Side-chain changes in a nanobody designed against an Ancylostoma ceylanicum SCP domain protein

The starting design was a 112-residue nanobody (VHH), modelled with its three CDR loops against a patch of helices and loops on an SCP domain-containing protein from the hookworm Ancylostoma ceylanicum. All structures and binding effects described here were computed, and none is an experimental result.

Target sequence: MCSGQNKDGMTYEMQVTAQDMINYYRRLVGSGWAPDQKDYWPTAEKMNAVVYDCDNIGNATKAIADNCTAQSYTATAGYSLSSYKVTDLTKTPLQVLNEAITKWAEQSMLVDLDREVMFGGNVEAKASDFAKMLNEKATRVGCSVKECKSEKFTVAVCQYDALAFQRCRLLQRSESGSSGILFVFCTTKRLILLCQFSALSKARPLKNGDTVYTTGKPCSGCTAAGKKCDNTLGGGLCIA

Starting nanobody sequence: EVQLVESGGGLVQAGGSLRLSCVASGITLKNHLTAWYRQPPGNERDWVATILWTKTRYADSVKGRFTVSRDNAKNTLYLQMNSLEPEDTATYYCWDMPTQIWGQGTLVTVSS

This is the structural model for those sequences.
């Protein structure tokens, strides 16, 4: 998962744990089995699997977690951030990571949802970490666990990129820059470019008013997203 | 090695009760969605009950008669089956969602 050594301060086992647990909870929601306060979170039509990113997100997250005197954590620009501190110094970093992801997921039971899942109100107030985990636009996750022994806590921090996918064709009378560039600013007479579909998009954090995920029949949106349904567990997750 | 082992099946008369157990090894069930399924003779595997944390859910056909529970200290999933009917005759399986592993099953036969 890393191109080099320990850019995120995580062992390979911890990286796999983070990826697999977060995808487990995304599948749990997508298939309709994540409990809310009274019933269950709505099924998701196009909940995708996320991929662990050590080199970019994990590395940036390590820089945040390593600050043992921080009173609060500021997300890397464009990422959503969740953190979890424990004061029991007998717990291993892997145990703290497991506990963190579990505690974020247990927030599911603190809200009473209707037909739509919007960030804001009670979701933002009581289940914000779970909402960040479930954001359908998230594609990658990176984590770091820091043992702040002098400060007598261990902290797990995870961040998610939520790519705002945008498709455009850029057409410019004088000269096209290149095909495959997403159009990323308001058009002016100065610059209209035709870009092909590309993986380039601006990451941004989940914010008030955003749809966390699109509700609907499990996996009904996977094919339109260029993916296939994972048929295990009732087909709650779109995979490559 | 991750394993789920069911036990407690057997022959019981209609109206009777059985308690099934599913002991897990190689994984810890505490925070896992786990479930009971059953496969009646000659039929497909049907969902029976699910537990995650404090939340339980049941198939309509077993509501009020079956109870799923988990003992975290023993790493064991249970299915208490009361008021058994001949239609409950099946091989019962436990299942763990995060690992996607099934047990080998335990046969329950309900005679009239």
């Amino acid at each position: 998962m890393c191109s080099g050594q320990n850019k995120d301060g995580m062992t390979y086992e911890m990286q796999v744990t983070a990826q697999d647990m977060i995808n487990y909870y995304r599948r749990l929601v997508g298939s309709g089995w994540a409990p809310d306060q009274k019933d269950y979170w709505p099924t998701a039509e196009k909940m995708n699997a996320v991929v662990y990113d050590c080199d970019n997100i994990g590395n940036a997250t390590k820089a945040i977690a390593d600050n043992c005197t921080a009173q609060s954590y500021t997300a890397t620009a464009g990422y959503s951030l969740s953190s979890y501190k424990v004061t029991d110094l007998t717990k291993t970093p892997l145990q703290v990571l497991n506990e963190a992801i579990t505690k974020w997921a247990e927030q599911s039971m603190l809200v009473d949802l209707d037909r739509e899942v919007m960030f804001g109100g009670n979701v933002e107030a009581k289940a914000s970490d779970f909402a960040k985990m479930l954001n359908e636009k998230a594609t990658r996750v990176g984590c770091s666990v820091k043992e702040c022994k002098s400060e007598k806590f261990t902290v797990a921090v995870c961040q998610y990129d939520a790519l705002a996918f945008q498709r455009c064709r850029l057409l410019q009378r004088s000269e096209s820059g290149s095909s495959g560039i997403l159009f990323v600013f308001c058009t002016t007479k100065r610059l209209i470019l035709l870009c092909q579909f590309s993986a380039l998009s601006k990451a941004r954090p989940l914010k008030n008013g955003d749809t966390v995920y699109t509700t609907g029949k499990p996996c009904s949106g996977c094919t339109a997203a260029g993916k296939k349904c994972d048929n295990t567990l009732g087909g709650g997750l779109c995979i490559a | 090695e991750v394993q789920l082992v069911e036990s407690g099946g057997g022959l019981v008369q209609a109206g009777g009760s059985l308690r099934l157990s599913c002991v897990a090894s190689g994984i810890t069930l505490k925070n896992h969605l786990t479930a009971w399924y059953r496969q009646p003779p000659g039929n497909e595997r049907d969902w029976v009950a699910t537990i995650l944390w404090t939340k339980t859910r049941y198939a309509d056909s077993v509501k009020g008669r079956f109870t799923v529970s988990r003992d975290n200290a023993k790493n064991t999933l249970y299915l208490q089956m009361n008021s058994l009917e001949p239609e409950d005759t099946a091989t019962y399986y436990c299942w763990d969602m995060p690992t996607q592993i099934w047990g080998q099953g335990t046969l329950v036969t309900v005679s009239s």

Residues are numbered sequentially along each chain, without an antibody numbering scheme. In CDR1, Asn31 touched target Thr102, while Leu33 lay against target Leu28 and Trp33 and hydrogen-bonded through its backbone to target Tyr24. In CDR2, Leu52 met target Leu28 and Pro35, and Trp53 spanned target Tyr25, Pro35, Ala105, Glu106 and Met109. Binder Lys55 lay along target Pro35 and Tyr40, and binder Arg57 along target Trp33 and Tyr40. Binder Trp47 and Thr50 also bordered target Trp33. In CDR3, Met97 covered target Tyr24, Arg27 and Leu28, Pro98 rested on target Tyr24, and Trp95 and Gln100 reached target Leu233. Each variant was made by changing the best design so far, initially this one, and was compared with it.

(1) With tryptophan 53 to tyrosine introduced in CDR2, the predicted affinity of the binder for the target fell. The smaller ring kept target Pro35 and Met109 but lost Tyr25, Ala105 and Glu106. The binder shifted, gaining some contacts, including a backbone hydrogen bond from Asn31 to target Tyr24, and losing others, including that of Trp47 with target Trp33. The broad indole was probably needed to bridge the target's helices and loop.

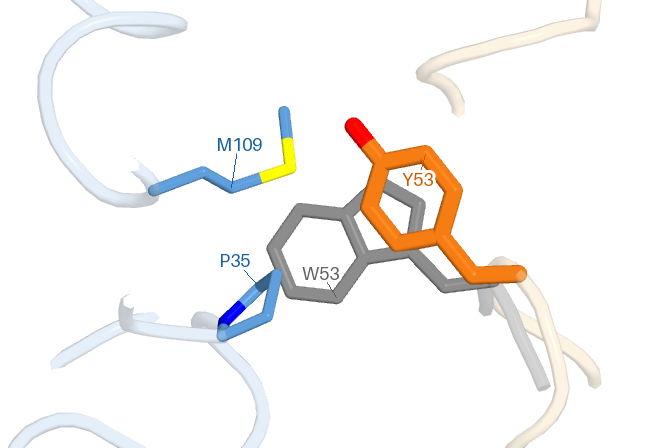
Tryptophan 53 to tyrosine beside target Pro35 and Met109, with the old binder laid onto the new pose, the old side chain in gray, the new one in orange and target residues in blue. In every panel, a dashed line is a polar contact in that particular model; some don't hold up in repeat predictions, and the text doesn't count them.

(2) Changing leucine 52 to asparagine in CDR2 pushed predicted binding sharply downward. Leucine had sat against target Leu28 and Pro35, whereas the variant could not be placed reliably on the target. Asparagine is similar in size, but its amide would find few hydrogen-bond partners on these nonpolar side chains, which may explain the loss.

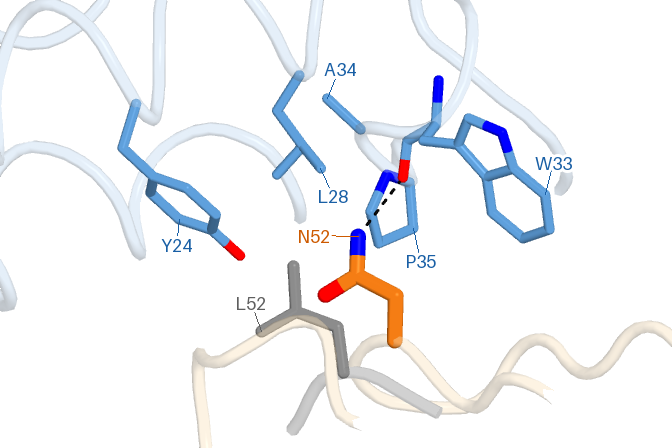
Leucine 52 to asparagine, with target Tyr24, Leu28, Trp33, Ala34 and Pro35.

(3) The variant combining asparagine 31 to tyrosine in CDR1 with proline 98 to asparagine in CDR3 had a greatly decreased predicted affinity. The original residues had touched target Thr102 and Tyr24, respectively, and no dependable binding geometry emerged without them. Added bulk at 31 or the loss of a ring at 98 could have been responsible, but the effects could not be separated.

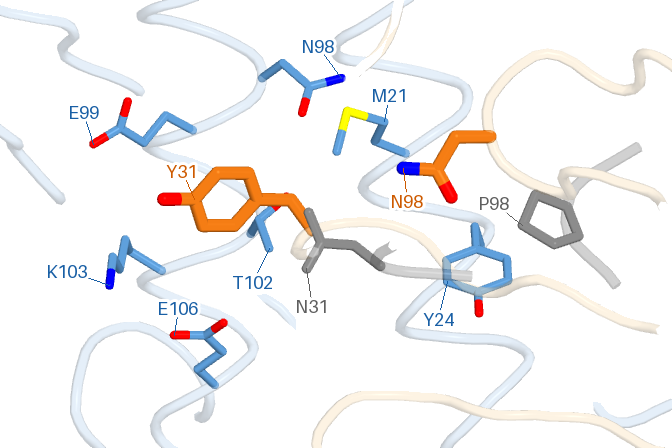
Asparagine 31 to tyrosine and proline 98 to asparagine, with target Met21, Tyr24, Asn98, Glu99, Thr102, Lys103 and Glu106.

(4) Lysine 55 to glycine, in CDR2, gave what was probably a much worse binder, according to the prediction. The long lysine chain had rested on target Pro35 and Tyr40, and the variant's position on the target was uncertain. Glycine removes both that packing surface and a positive charge near the target's Asp36 and Asp39, and it may also have loosened CDR2.

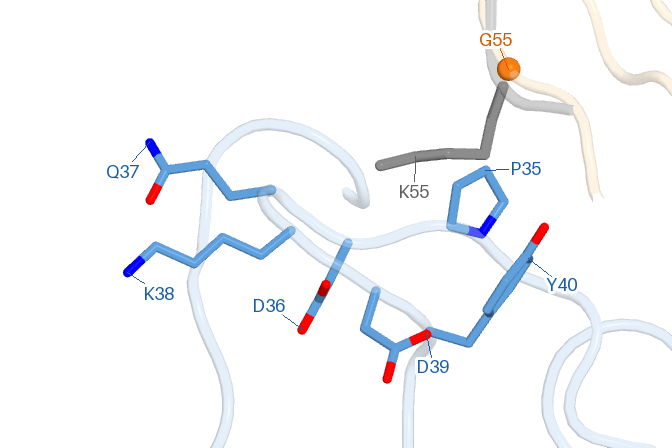
Lysine 55 to glycine, with the variant laid onto the earlier design's pose beside target Pro35 through Tyr40.

(5) In the variant carrying leucine 52 to alanine and lysine 55 to asparagine, modelled binding was far weaker than in the best design so far. Both original side chains had touched target Pro35, with the leucine also reaching Leu28 and the lysine Tyr40. No convincing complex was obtained. Shortening both plausibly left this part of the target uncovered, although neither change could be blamed individually.

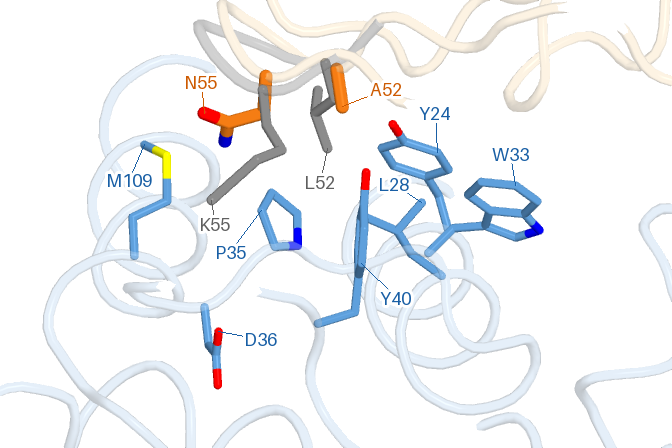
Leucine 52 to alanine and lysine 55 to asparagine, with the variant laid onto the earlier design's pose beside target Tyr24, Leu28, Trp33, Pro35, Asp36, Tyr40 and Met109.

(6) With arginine 57 to lysine introduced in CDR2, predicted affinity rose. Lysine kept the positive charge and the contacts with target Trp33 and Tyr40, while nearby binder Lys55 gained a hydrogen bond to the backbone of target Asp39. The slimmer side chain may have let CDR2 settle more closely against this target loop. This variant became the best design so far.

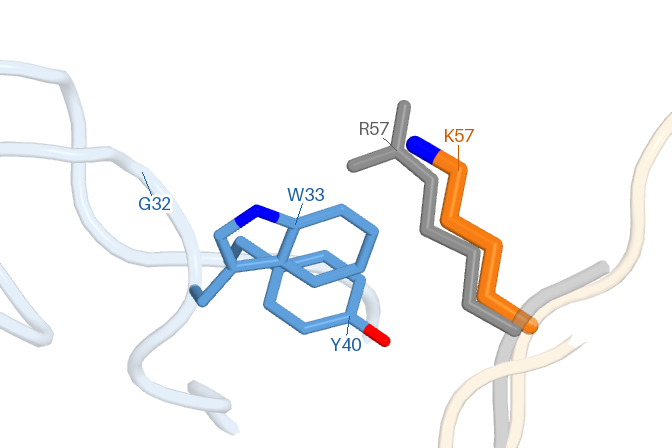
Arginine 57 to lysine, with target Gly32, Trp33 and Tyr40.

(7) Tryptophan 53 to tyrosine, now made alongside Lys57, moved predicted binding downward. Tyrosine again held only target Pro35 and Met109, giving up Tyr25, Ala105 and Glu106. Binder Asn31 gained a hydrogen bond to target Glu106, and Trp95 reached target Thr232. However, Trp47 lost target Trp33, Leu52 lost target Pro35, and Lys55 lost a hydrogen bond to the backbone of target Lys38. The repeated result supported a need for the larger ring system.

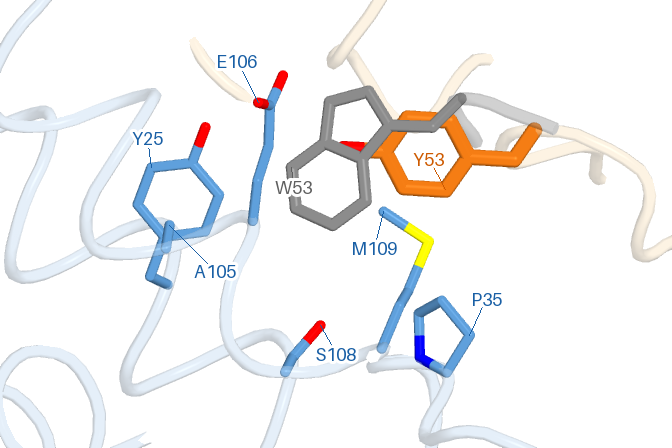
Tryptophan 53 to tyrosine, with target Tyr25, Pro35, Ala105, Glu106, Ser108 and Met109.

(8) The leucine 52 to phenylalanine variant's computed affinity for the target decreased. Phenylalanine still contacted target Leu28 and Pro35, but binder Trp47 lost target Trp33, and binder Lys55 lost both its packing and its hydrogen bond with target Asp39. The rigid ring seemed to fit at its neighbours' expense, suggesting that shape mattered here as well as nonpolar character.

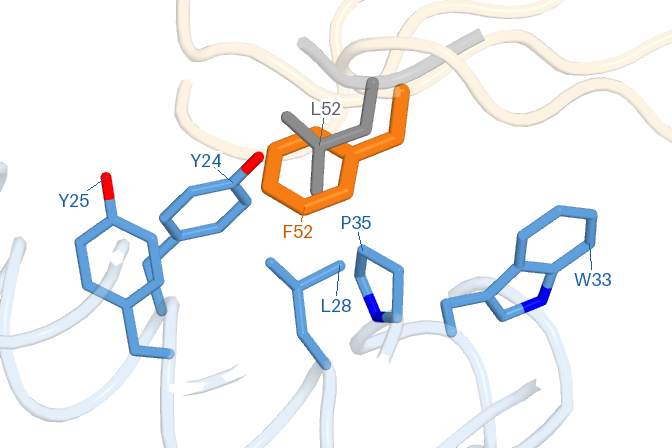
Leucine 52 to phenylalanine, with target Tyr24, Tyr25, Leu28, Trp33 and Pro35.

(9) Leucine 33 to methionine, in CDR1, was predicted to make a much poorer binder. Leucine had nestled against target Leu28 and Trp33, with its backbone hydrogen-bonded to target Tyr24, and the methionine variant lacked a well-defined placement. Because both residues are nonpolar, the result suggested that leucine's compact, branched shape was important.

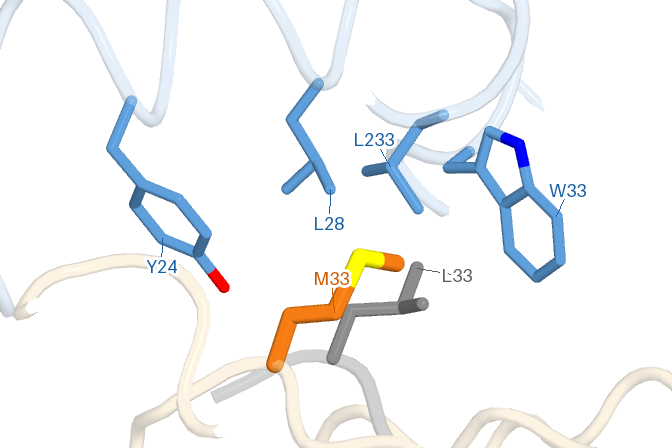
Leucine 33 to methionine, with target Tyr24, Leu28, Trp33 and Leu233.

(10) In the leucine 33 to tyrosine variant, predicted binding was much weaker than in the best design so far. No trustworthy arrangement replaced leucine's contacts with target Tyr24, Leu28 and Trp33. The phenol ring may have been too large for the space, displacing the binder backbone that hydrogen-bonded to target Tyr24.

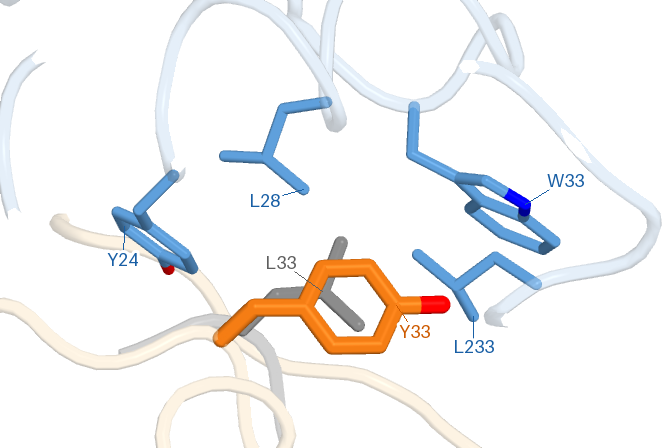
Leucine 33 to tyrosine, with target Tyr24, Leu28, Trp33 and Leu233.

(11) With asparagine 31 to leucine introduced in CDR1, modelled affinity fell steeply. In the best design so far, Asn31 touched target Thr102 and made a backbone hydrogen bond to target Tyr24; the variant's binding mode was unresolved. Leucine retains the same backbone groups, so the contacts did not readily explain the loss. The amide may have helped to shape CDR1 or suited the polar surroundings.

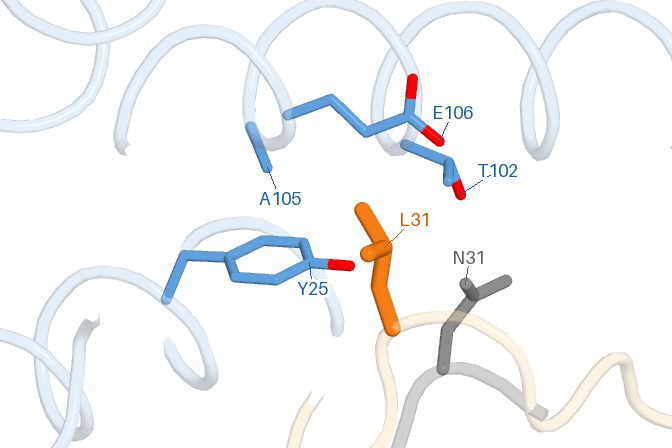
Asparagine 31 to leucine, with target Tyr25, Thr102, Ala105 and Glu106.

(12) Changing proline 98 to threonine in CDR3 drove predicted binding far downward. The proline ring had lain against target Tyr24, and the variant could not be positioned with any certainty. A small, partly polar side chain probably offered a poorer surface to that aromatic ring.

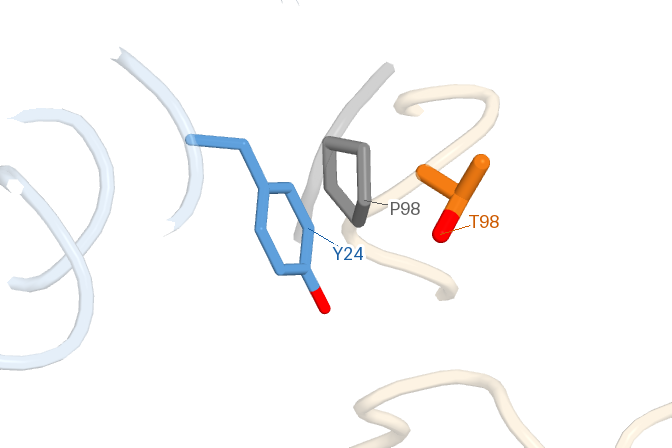
Proline 98 to threonine, with target Tyr24.

(13) The leucine 52 to methionine variant's predicted affinity increased. Methionine touched the same target residues, Leu28 and Pro35, so new contacts did not account for the gain. Its flexible, nonpolar chain may have fitted the space more closely, without asparagine's polarity or phenylalanine's rigid bulk. Met52 was carried forward with Lys57.

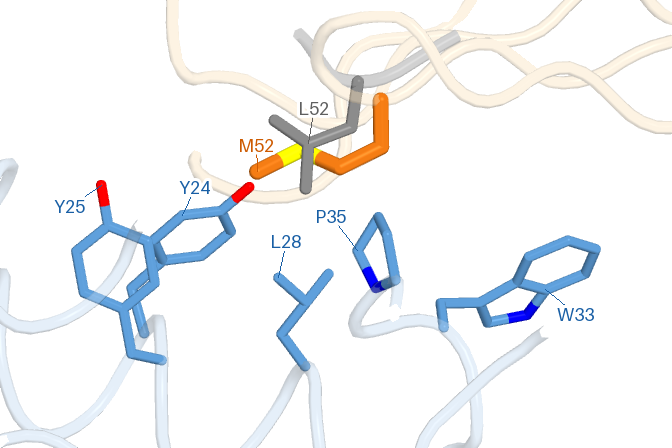
Leucine 52 to methionine, with target Tyr24, Tyr25, Leu28, Trp33 and Pro35.

(14) Lysine 55 to arginine in CDR2, together with proline 98 to tyrosine in CDR3, gave what the prediction indicated was probably a better binder. Lysine had lain against target Pro35, Asp39 and Tyr40 and hydrogen-bonded to the backbone of Lys38. Arginine kept that packing, extended it to Lys38, and bonded instead to the backbone of target Asp36, Gln37 and Asp39, as its guanidinium group is well suited to do. Tyr98 kept proline's contact with target Tyr24 and added Asp20 and Met21, while binder Gln100 lost its packing with target Leu233. Either change or both could have produced the gain, and both were retained.

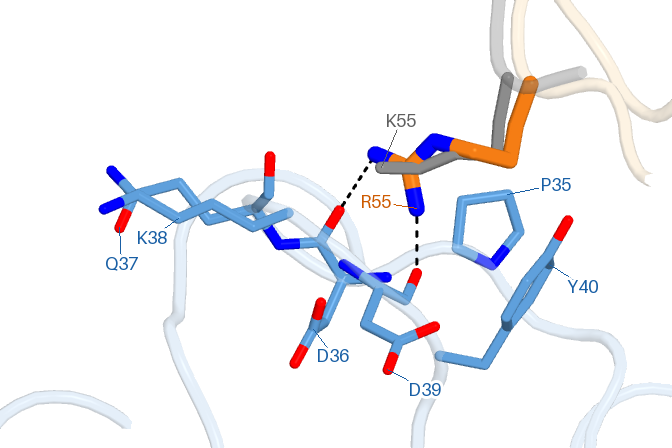
Lysine 55 to arginine, with target Pro35, Asp36, Gln37, Lys38, Asp39 and Tyr40.

(15) In the lysine 57 to leucine variant, computed binding was far weaker than in the best design so far. Lys57 had rested on target Trp33, and no credible complex was found with leucine. Since arginine and lysine had both been accommodated, this CDR2 position appeared to favor a long, positively charged side chain, a type that often pairs well with an aromatic face.

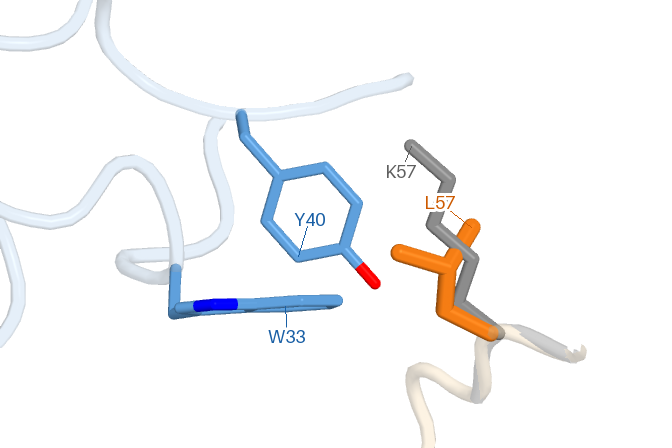
Lysine 57 to leucine, with the variant laid onto the earlier design's pose beside target Trp33 and Tyr40.

(16) With leucine 33 to glutamine introduced in CDR1, predicted affinity dropped markedly. Leucine had still been packed against target Leu28 and Trp33 and backbone-bonded to Tyr24, whereas the variant's placement was doubtful. Glutamine is both unbranched and polar, so this result, with those for methionine and tyrosine, pointed to a snug nonpolar site shaped for leucine.

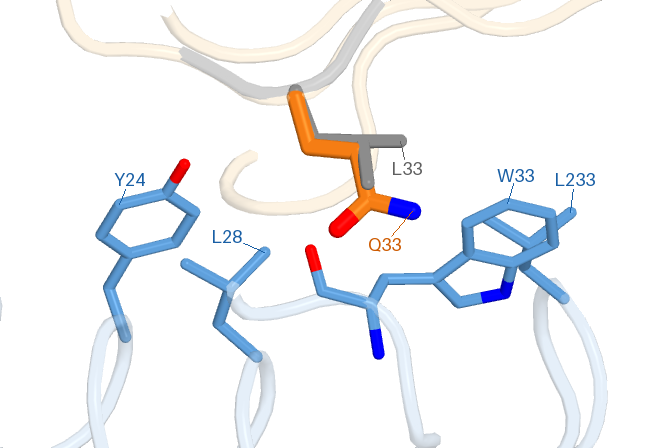
Leucine 33 to glutamine, with the variant laid onto the earlier design's pose beside target Tyr24, Leu28, Trp33 and Leu233.

(17) Asparagine 31 to leucine and histidine 32 to phenylalanine, both in CDR1, together pushed predicted binding downward. Position 31 lost its backbone hydrogen bond to target Tyr24, and the leucine only grazed target Tyr25 and Thr102. Phe32 packed against target Met21 and Tyr24, where histidine had merely brushed Tyr24. The decline was milder than in variant 11, but the parent design also differed, so phenylalanine could not be credited with softening it.

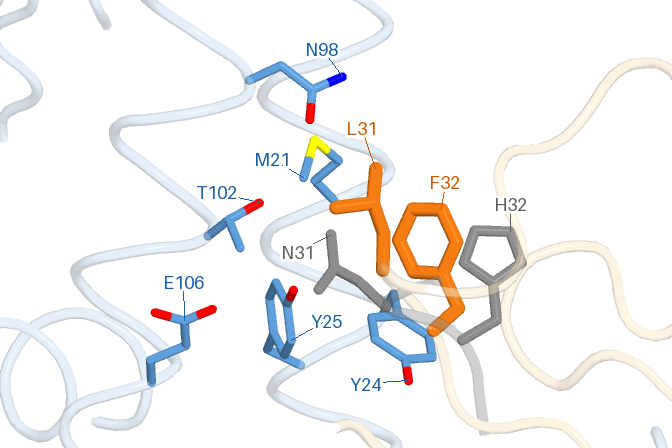
Asparagine 31 to leucine and histidine 32 to phenylalanine, with target Met21, Tyr24, Tyr25, Asn98, Thr102 and Glu106.

The best design overall was variant 14, which carried leucine 52 to methionine, lysine 55 to arginine, arginine 57 to lysine and proline 98 to tyrosine. It was predicted to bind far better than the starting design, and its interface was modelled with confidence.

Final nanobody sequence: EVQLVESGGGLVQAGGSLRLSCVASGITLKNHLTAWYRQPPGNERDWVATIMWTRTKYADSVKGRFTVSRDNAKNTLYLQMNSLEPEDTATYYCWDMYTQIWGQGTLVTVSS

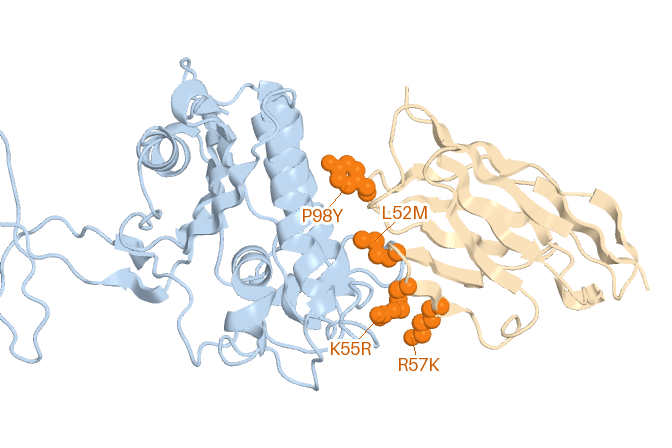
The whole final complex, with the target in pale blue, the binder in pale orange and the side chains that differ from the start as orange spheres.

The predictions favored a binder that covered the nonpolar patch formed by target Tyr24, Leu28, Trp33 and Pro35 with closely fitting side chains. That meant leucine at 33, flexible methionine at 52, and tryptophan at 53 to bridge across to target Ala105, Glu106 and Met109. Asparagine was preferred at 31, whose backbone joined that of Leu33 in bonding to target Tyr24. Long, positively charged residues suited the target loop, with lysine at 57 against Trp33 and arginine at 55 along Asp36 to Asp39. Arg55 was favored in combination with Tyr98, which covered target Asp20, Met21 and Tyr24. The binder's Trp47, Thr50 and Met97 completed the central patch, while its Tyr37, Trp95 and Gln100 met target Thr232 or Leu233, but none of these was varied. The predictions disfavored every tested replacement of Leu33, leucine at 31 or 57, a polar or aromatic residue at 52, a smaller ring at 53, glycine at 55 and threonine at 98.